# Fitting a minibinder to a mycobacterial MPT63-like protein

The target is an MPT63-like domain-containing protein from the Mycobacterium ulcerans group. Its binding site consists mostly of loops, with a short helical turn and a few strand residues. The binder has 68 residues and meets the site with two helices.

Target sequence: MEFVATTMKTAVGAAAIAAASVFGAASASAAPPTIQGFGTSERLVDGPMVTSYTVGNLQLSDVTIPGYLPQGQLYSADVTARSVTGTITPLVSSFNARAANGDTYGVVNEVPAPGGLNPAPILQGNSQSGVLYFDVTGPPPNGVVYNDGVQDVLIWTSNV

Starting binder: SQVRRFEAFLQIVLGYLEEHIRELKAAIKKAKGGKERAELEEKLRQAKELYEVQAARKEERRRRRLAQ

Backbone model:
């Protein structure tokens, strides 16, 4: 391995250490996503932290989100985030709903959503449950996807 | 854009972590026993670790956005 890694690590090195963690996650990112049915738990390994997510109950929602005007129809899904290892944060912005044709609908996070997950830290062994909302402007979704900004990592789908 | 939304969300997350870290440091100063102090210090270590990961993630997304 090259020498450049060690001496640059304090500032750039914390970023490089985190990039090395991301590089390890890039190895995991090169792997196919985990695909399971709704209601099952799927683990996200994120460097030294491990989160268990359970997603289910993807359905049309008639909820009004104060301060948000849907462009299409709202769908909701239930999510539970549990820390398996370390202190974790549920990264709700990484969730998307997905239709069979590949259309993807991001989570509503412009405003606080009714029953939404709190972005506060979750201590090891603890969990938090909440609701995700998606503004569906195309075909009805049949899956929920966790995307790390590089690729799909976790998928819950009715096609199992 | 979706990239800017993710960066904004990570900024909120970092804010919560900064507050959590501050609270843990204060609790460590007030800890009365070595066991209580050691437990709080482990929680602080984990919170700092999470902070570093999320800060690096935000910076990587910023670099990627600006390099487009």
């Amino acid at each position: 391995m090259e020498f450049v890694a060690t001496t640059m690590k304090t500032a750039v090195g914390a970023a490089a250490i985190a990039a090395a963690s991301v590089f390890g996650a890039a190895s995991a990112s090169a792997a196919p996503p985990t695909i399971q049915g709704f209601g099952t738990s799927e683990r996200l390994v994120d460097g030294p932290m491990v989160t268990s997510y359970t997603v289910g109950n993807l359905q049309l929602s008639d909820v009004t989100i104060p301060g948000y005007l849907p462009q299409g129809q709202l769908y909701s899904a239930d999510v539970t985030a549990r820390s398996v290892t370390g202190t974790i944060t549920p990264l709700v912005s990484s969730f998307n709903a997905r239709a069979a044709n590949g259309d993807t609908y991001g989570v509503v996070n412009e405003v606080p959503a009714p029953g939404g997950l709190n972005p506060a830290p979750i201590l090891q062994g603890n969990s938090q449950s909440g609701v995700l909302y998606f503004d569906v402007t195309g075909p009805p979704p049949n899956g929920v996807v966790y995307n790390d900004g590089v690729q799909d990592v976790l998928i819950w789908t009715s096609n199992v | 854009s979706q990239v800017r939304r993710f960066e904004a969300f990570l900024q909120i997350v970092l804010g919560y972590l900064e507050e959590h870290i501050r609270e843990l440091k204060a609790a460590i100063k007030k800890a009365k026993g070595g066991k209580e102090r050691a437990e709080l210090e482990e929680k602080l270590r984990q919170a700092k670790e999470l902070y570093e990961v999320q800060a690096a993630r935000k910076e990587e997304r910023r670099r990627r956005r600006l390099a487009q």

All structures and outcomes here are computed, not measured in an experiment. Each candidate is built from and compared with the template, the best design so far, and its changes carry forward only if it ranks higher.

## Where the two helices meet the target

Binder Leu10 grazes target Leu91, and binder Glu49 rests against target Pro48. Do Leu10→Lys and Glu49→Arg together make a stronger binder, a weaker one, or no difference? The prediction is a far weaker one, with no reliable placement on the target. Added positive charge may be unwelcome, but neither change is tested alone.

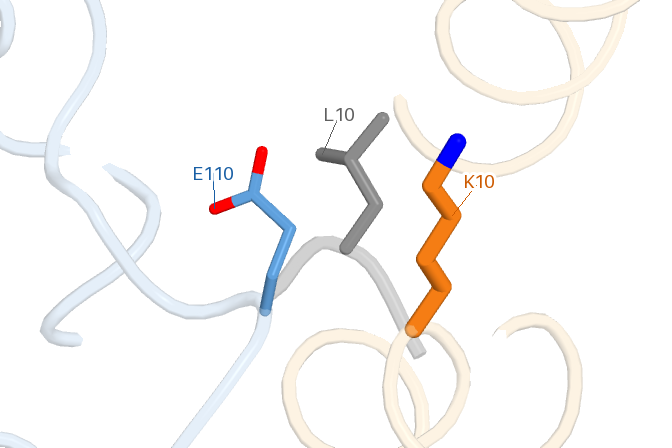
Leu10→Lys near target Glu110, with the template overlaid on the candidate: old side chain gray, new one orange, target blue. Here and below, any dashes link polar atoms that lie close in one sampled model; some don't hold up in repeat predictions, and the text doesn't count them.

Binder Phe6 leans on target Ser93 in the helical turn. Does Phe6→Met hurt binding? No, it is predicted to help greatly, and this candidate becomes the template. Met6 reaches both Ser93 and Ser94 of the target, although binder Gln54 loses contact with target Leu91. A flexible chain probably follows the turn better than a rigid ring.

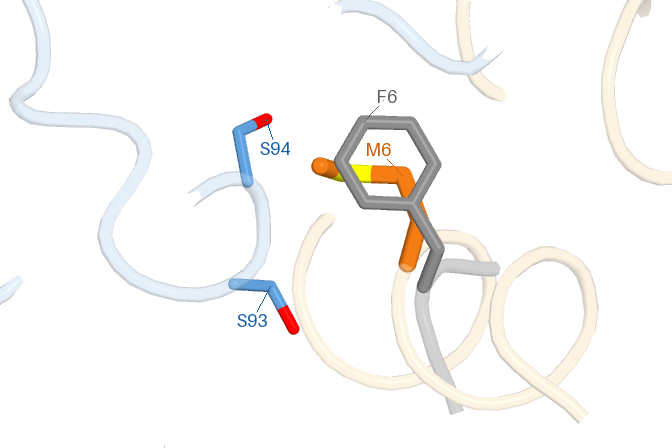
Phe6→Met with target Ser93 and Ser94.

In this template, Arg5 hydrogen-bonds to the backbone of target Val107, and Val13 sits against target Thr89. Is binding tighter, looser or the same with Arg5→Tyr and Val13→Ser? Much looser, by prediction, and no dependable complex emerges. Losing either the charged donor or the small hydrophobic contact could be responsible.

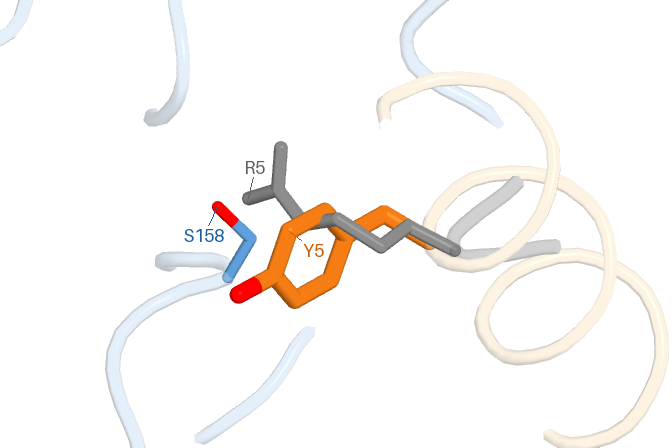
Arg5→Tyr near target Ser158, with the template overlaid.

Binder Phe9 nestles among target Leu91, Val92, Ser93 and Pro119. Does Phe9→Ile improve binding? No, predicted binding is far worse. The binder adopts a different pose, with Ile9 against target Leu69. A shorter, branched side chain probably cannot span the patch that the ring covers.

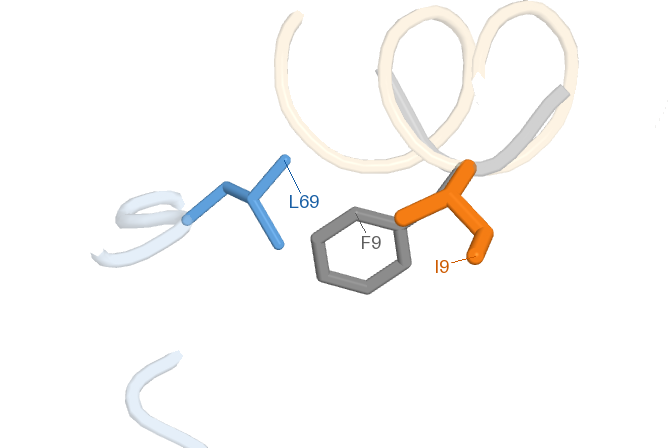
Phe9→Ile with target Leu69, and the template overlaid.

On the binder's second helix, Ala47 just brushes target Thr87. Would you class Ala47→Tyr as stronger, weaker or unchanged? It is modelled as much weaker, and the binder's position becomes uncertain. Alanine's light contact may mark a tight space with no room for a ring.

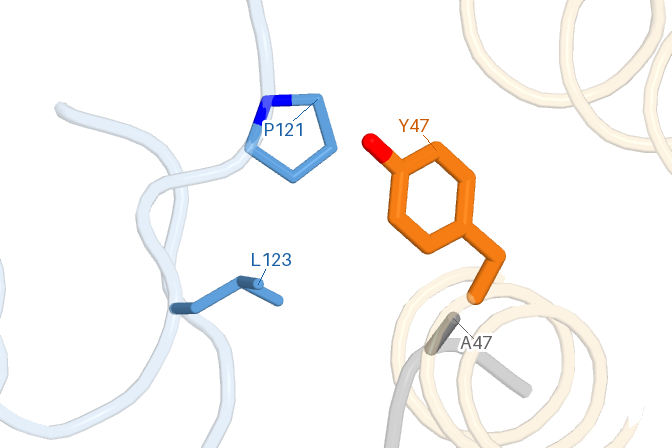
Ala47→Tyr with target Pro121 and Leu123.

## The first helix and the target's loops

Does Arg5→Thr, which replaces the binder's link to the backbone of target Val107, hurt binding? Yes, predicted binding falls sharply, leaving no convincing pose. Threonine can form hydrogen bonds, but it may be too short for this one, and it lacks arginine's charge.

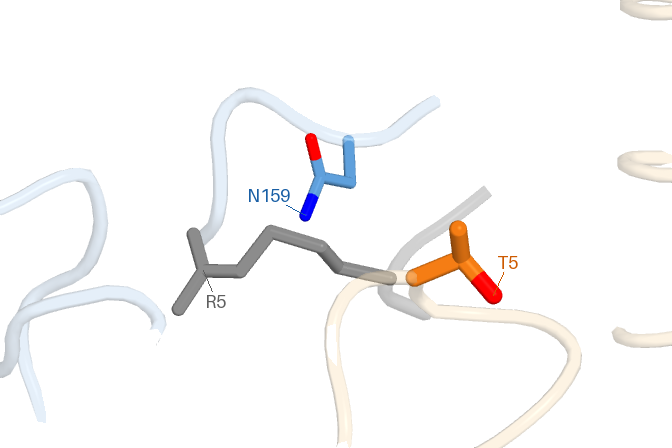
Arg5→Thr near target Asn159, with the template overlaid.

Binder Leu17 lies against target Pro121. What is your verdict on Leu17→Lys: tighter, looser or the same? Far looser in the computation, which finds no settled arrangement. Proline's nonpolar ring is probably a poor neighbour for a charged group that prefers water.

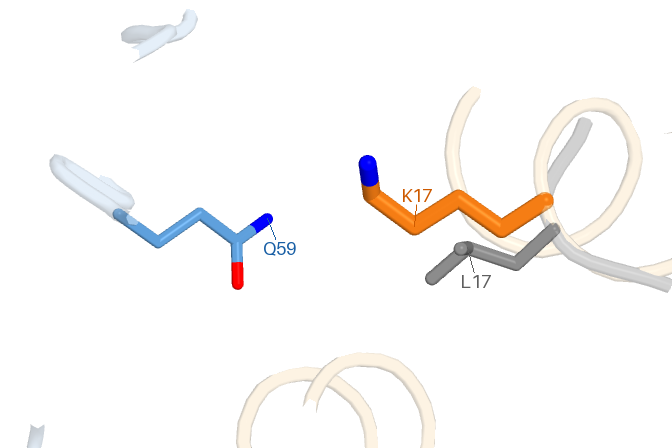
Leu17→Lys near target Gln59, with the template overlaid.

Binder Tyr16 covers target Pro119 and Ala120. Does Tyr16→Phe improve binding? No, it is expected to be much worse, and the binder cannot be placed with confidence. Only the hydroxyl is removed, which suggests that it matters, though the contacts do not show why.

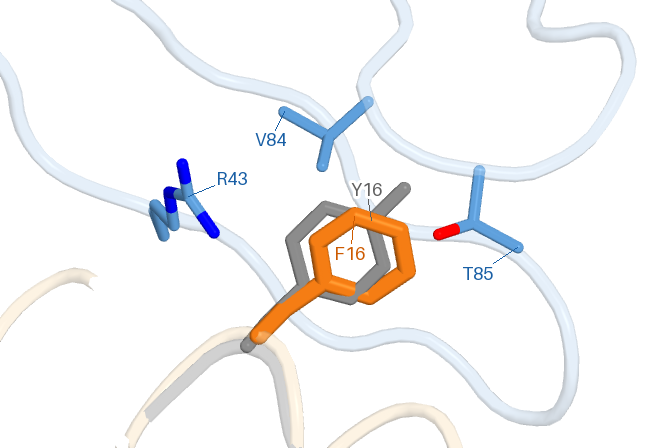
Tyr16→Phe near target Arg43, Val84 and Thr85, with the template overlaid.

Arg5→Leu puts a hydrophobic side chain where the binder bonds to the backbone of target Val107. Is the result stronger, weaker or unchanged? Far weaker is the prediction, with no trustworthy pose. Leucine's side chain has neither a charge nor a hydrogen-bond donor, so this position seems to need more than bulk.

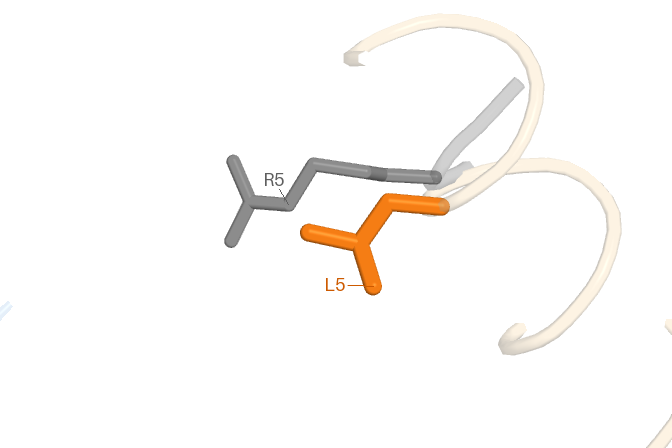
Arg5→Leu, with the template overlaid.

Does Tyr16→Met, at the binder's contact with target Pro119 and Ala120, hurt binding? Yes, the computed loss is large, and the pose is doubtful. Taken with the phenylalanine result, this suggests that hydrophobicity alone cannot stand in for tyrosine's polar-tipped ring.

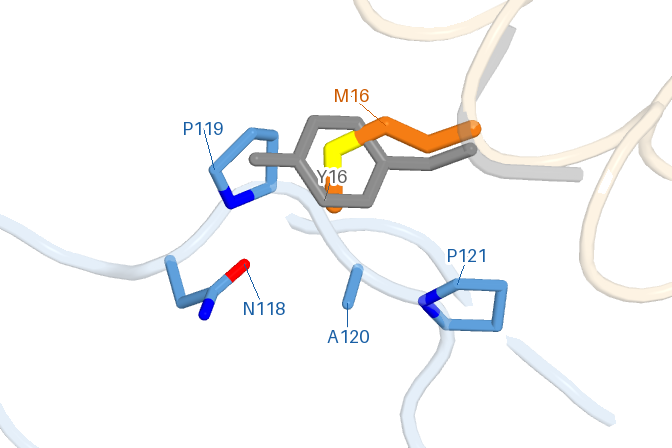
Tyr16→Met with target Asn118, Pro119, Ala120 and Pro121.

Binder Leu17 meets target Pro121, while Arg61 on the second helix hydrogen-bonds to the backbone of target Asp148. Do Leu17→Lys and Arg61→Gln leave binding tighter, looser or the same? Much looser, as modelled, without a clear docking position. Leu17→Lys already does comparable harm alone, so the pair says little about Arg61.

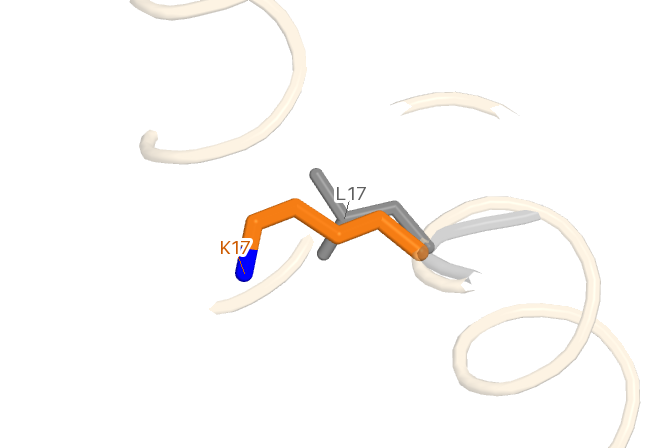
Leu17→Lys in the paired candidate, with the template overlaid.

Phe9→Leu replaces the binder ring that contacts target Leu91, Val92, Ser93 and Pro119. Does it improve binding? No, the prediction is far worse. The pose shifts, and Leu9 finds no lasting partner on the target. As with isoleucine, the missing feature is probably the broad aromatic face.

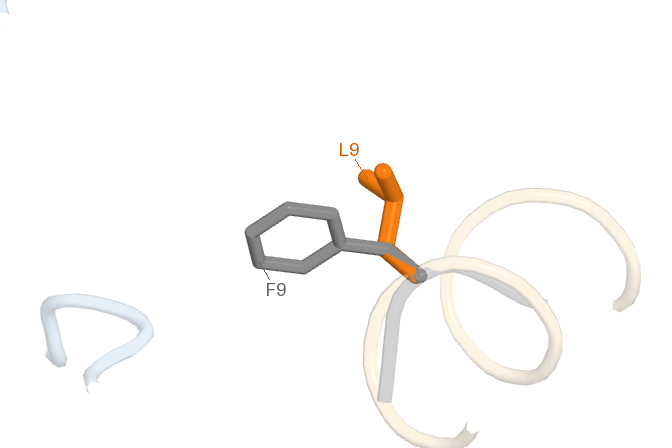
Phe9→Leu, with the template overlaid.

## Around target Thr87 and Leu91

Binder Leu50 fits against target Met49, Thr87 and Ile88. Where does Leu50→Tyr belong: stronger, weaker or unchanged? It is predicted to be much weaker, with no well-defined complex. The long, rigid ring may crowd these neighbours and push the helix away.

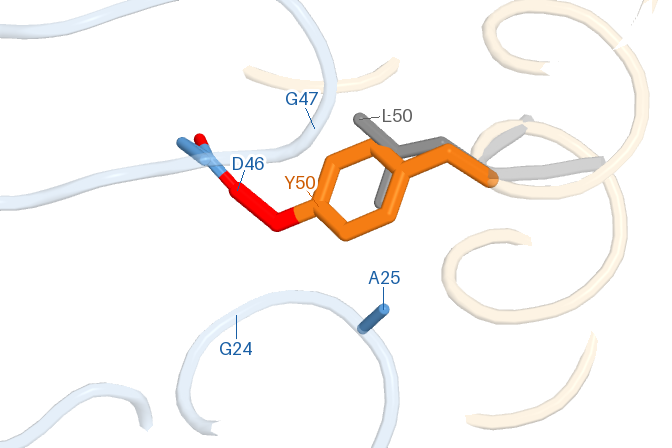
Leu50→Tyr near target Gly24, Ala25, Asp46 and Gly47, with the template overlaid.

Binder Arg57 forms a salt bridge with target Asp46 and lies along target Leu91. Does Arg57→Tyr hurt binding? Yes, modelled binding drops steeply, and the placement is unreliable. Tyrosine offers nonpolar surface but cannot pair charges with aspartate, which is the likely cost.

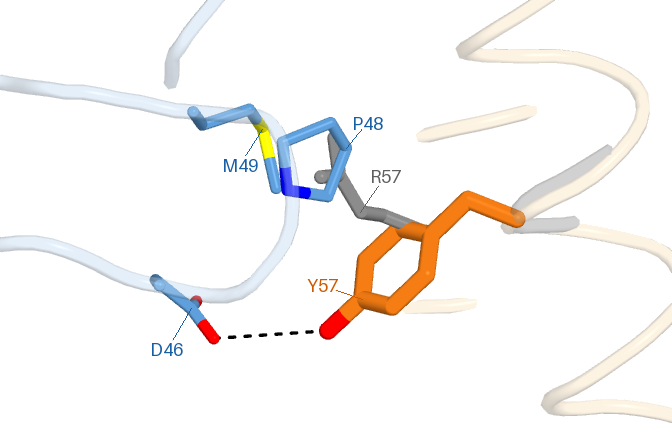
Arg57→Tyr near target Asp46, Pro48 and Met49, with the template overlaid.

Phe9→Tyr adds a hydroxyl to the binder ring set among target Leu91, Val92, Ser93 and Pro119. Is binding tighter, looser or the same? Tighter, by prediction, and Tyr9 joins Met6 in the template. It keeps those contacts and adds a hydrogen bond to the backbone of target Pro90. The gain probably comes from adding a polar link while preserving the ring.

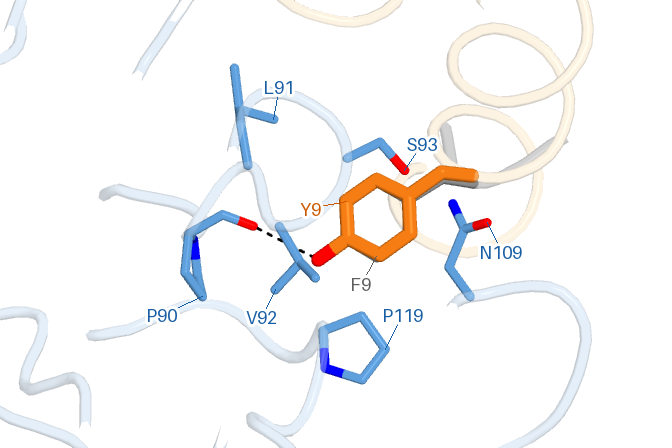
Phe9→Tyr with target Pro90, Leu91, Val92, Ser93, Asn109 and Pro119.

Does Ala47→Thr, where the binder lightly touches target Thr87, improve binding? No, computed binding is far worse, and no secure pose is found. Both threonine and tyrosine fare badly here, so even modest extra bulk may be too much.

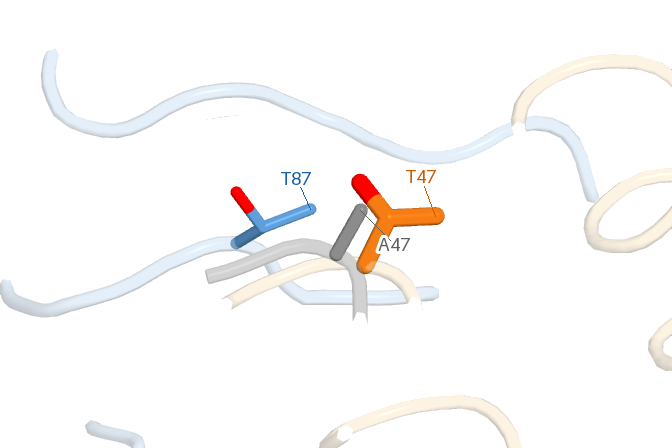
Ala47→Thr with target Thr87.

Binder Val3 has no consistent target partner, while Leu50 contacts target Met49, Thr87 and Ile88. Do Val3→Leu and Leu50→Thr make the binder stronger, weaker or no different? Stronger in the prediction, so both enter the template. Leu3 skims target Gly149, while Thr50 stays against target Met49 and hydrogen-bonds to the backbone of target Thr87.

Elsewhere, binder Met6, Leu10 and Leu17 gain contacts with target Gly149, Leu91 and Thr89 respectively, and Tyr9 loses its bond to target Pro90. The helices may be settling more closely onto the site, but neither change can be credited alone.

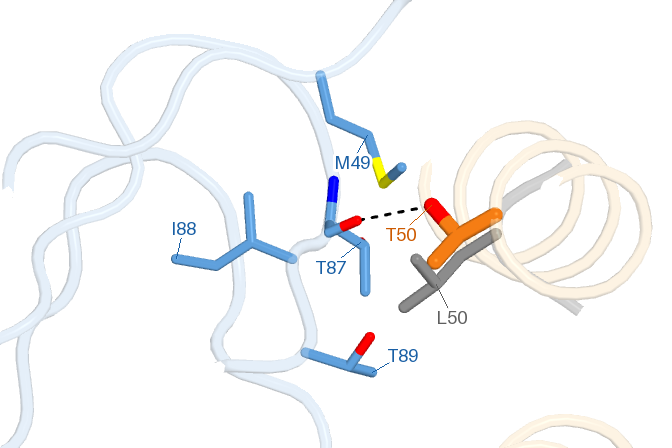
Leu50→Thr with target Met49, Thr87, Ile88 and Thr89.

## The interface as a whole

The best design combines Val3→Leu, Phe6→Met, Phe9→Tyr and Leu50→Thr. It ranks far above the start, with a confidently predicted interface.

Final binder: SQLRRMEAYLQIVLGYLEEHIRELKAAIKKAKGGKERAELEEKLRQAKETYEVQAARKEERRRRRLAQ

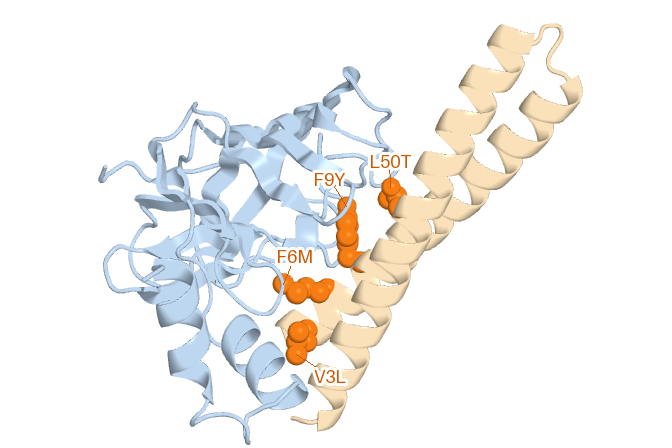
The final complex, with the target pale blue, the binder pale orange and side chains that differ from the start as orange spheres.

On the binder's first helix, the predictions favor an aromatic ring at position 9, preferably tyrosine, against target Leu91, Val92, Ser93 and Pro119. Flexible Met6 suits the target's helical turn, while Tyr16 and Leu17 cover the target loop from Pro119 to Pro121. Position 5 favors arginine, which forms a salt bridge with target Glu110 in the final design.

On the second helix, they favor a small Ala47 and a positive Arg57 facing target Asp46. Threonine does well at position 50, at least alongside Leu3. Binder Gln46, Arg61 and Arg64 also hydrogen-bond to the target backbone, though none is tested alone.

The predictions argue against aliphatic replacements at position 9, phenylalanine or methionine at 16, lysine at 17, added bulk at 47 or 50, and giving up the arginine at 5 or 57.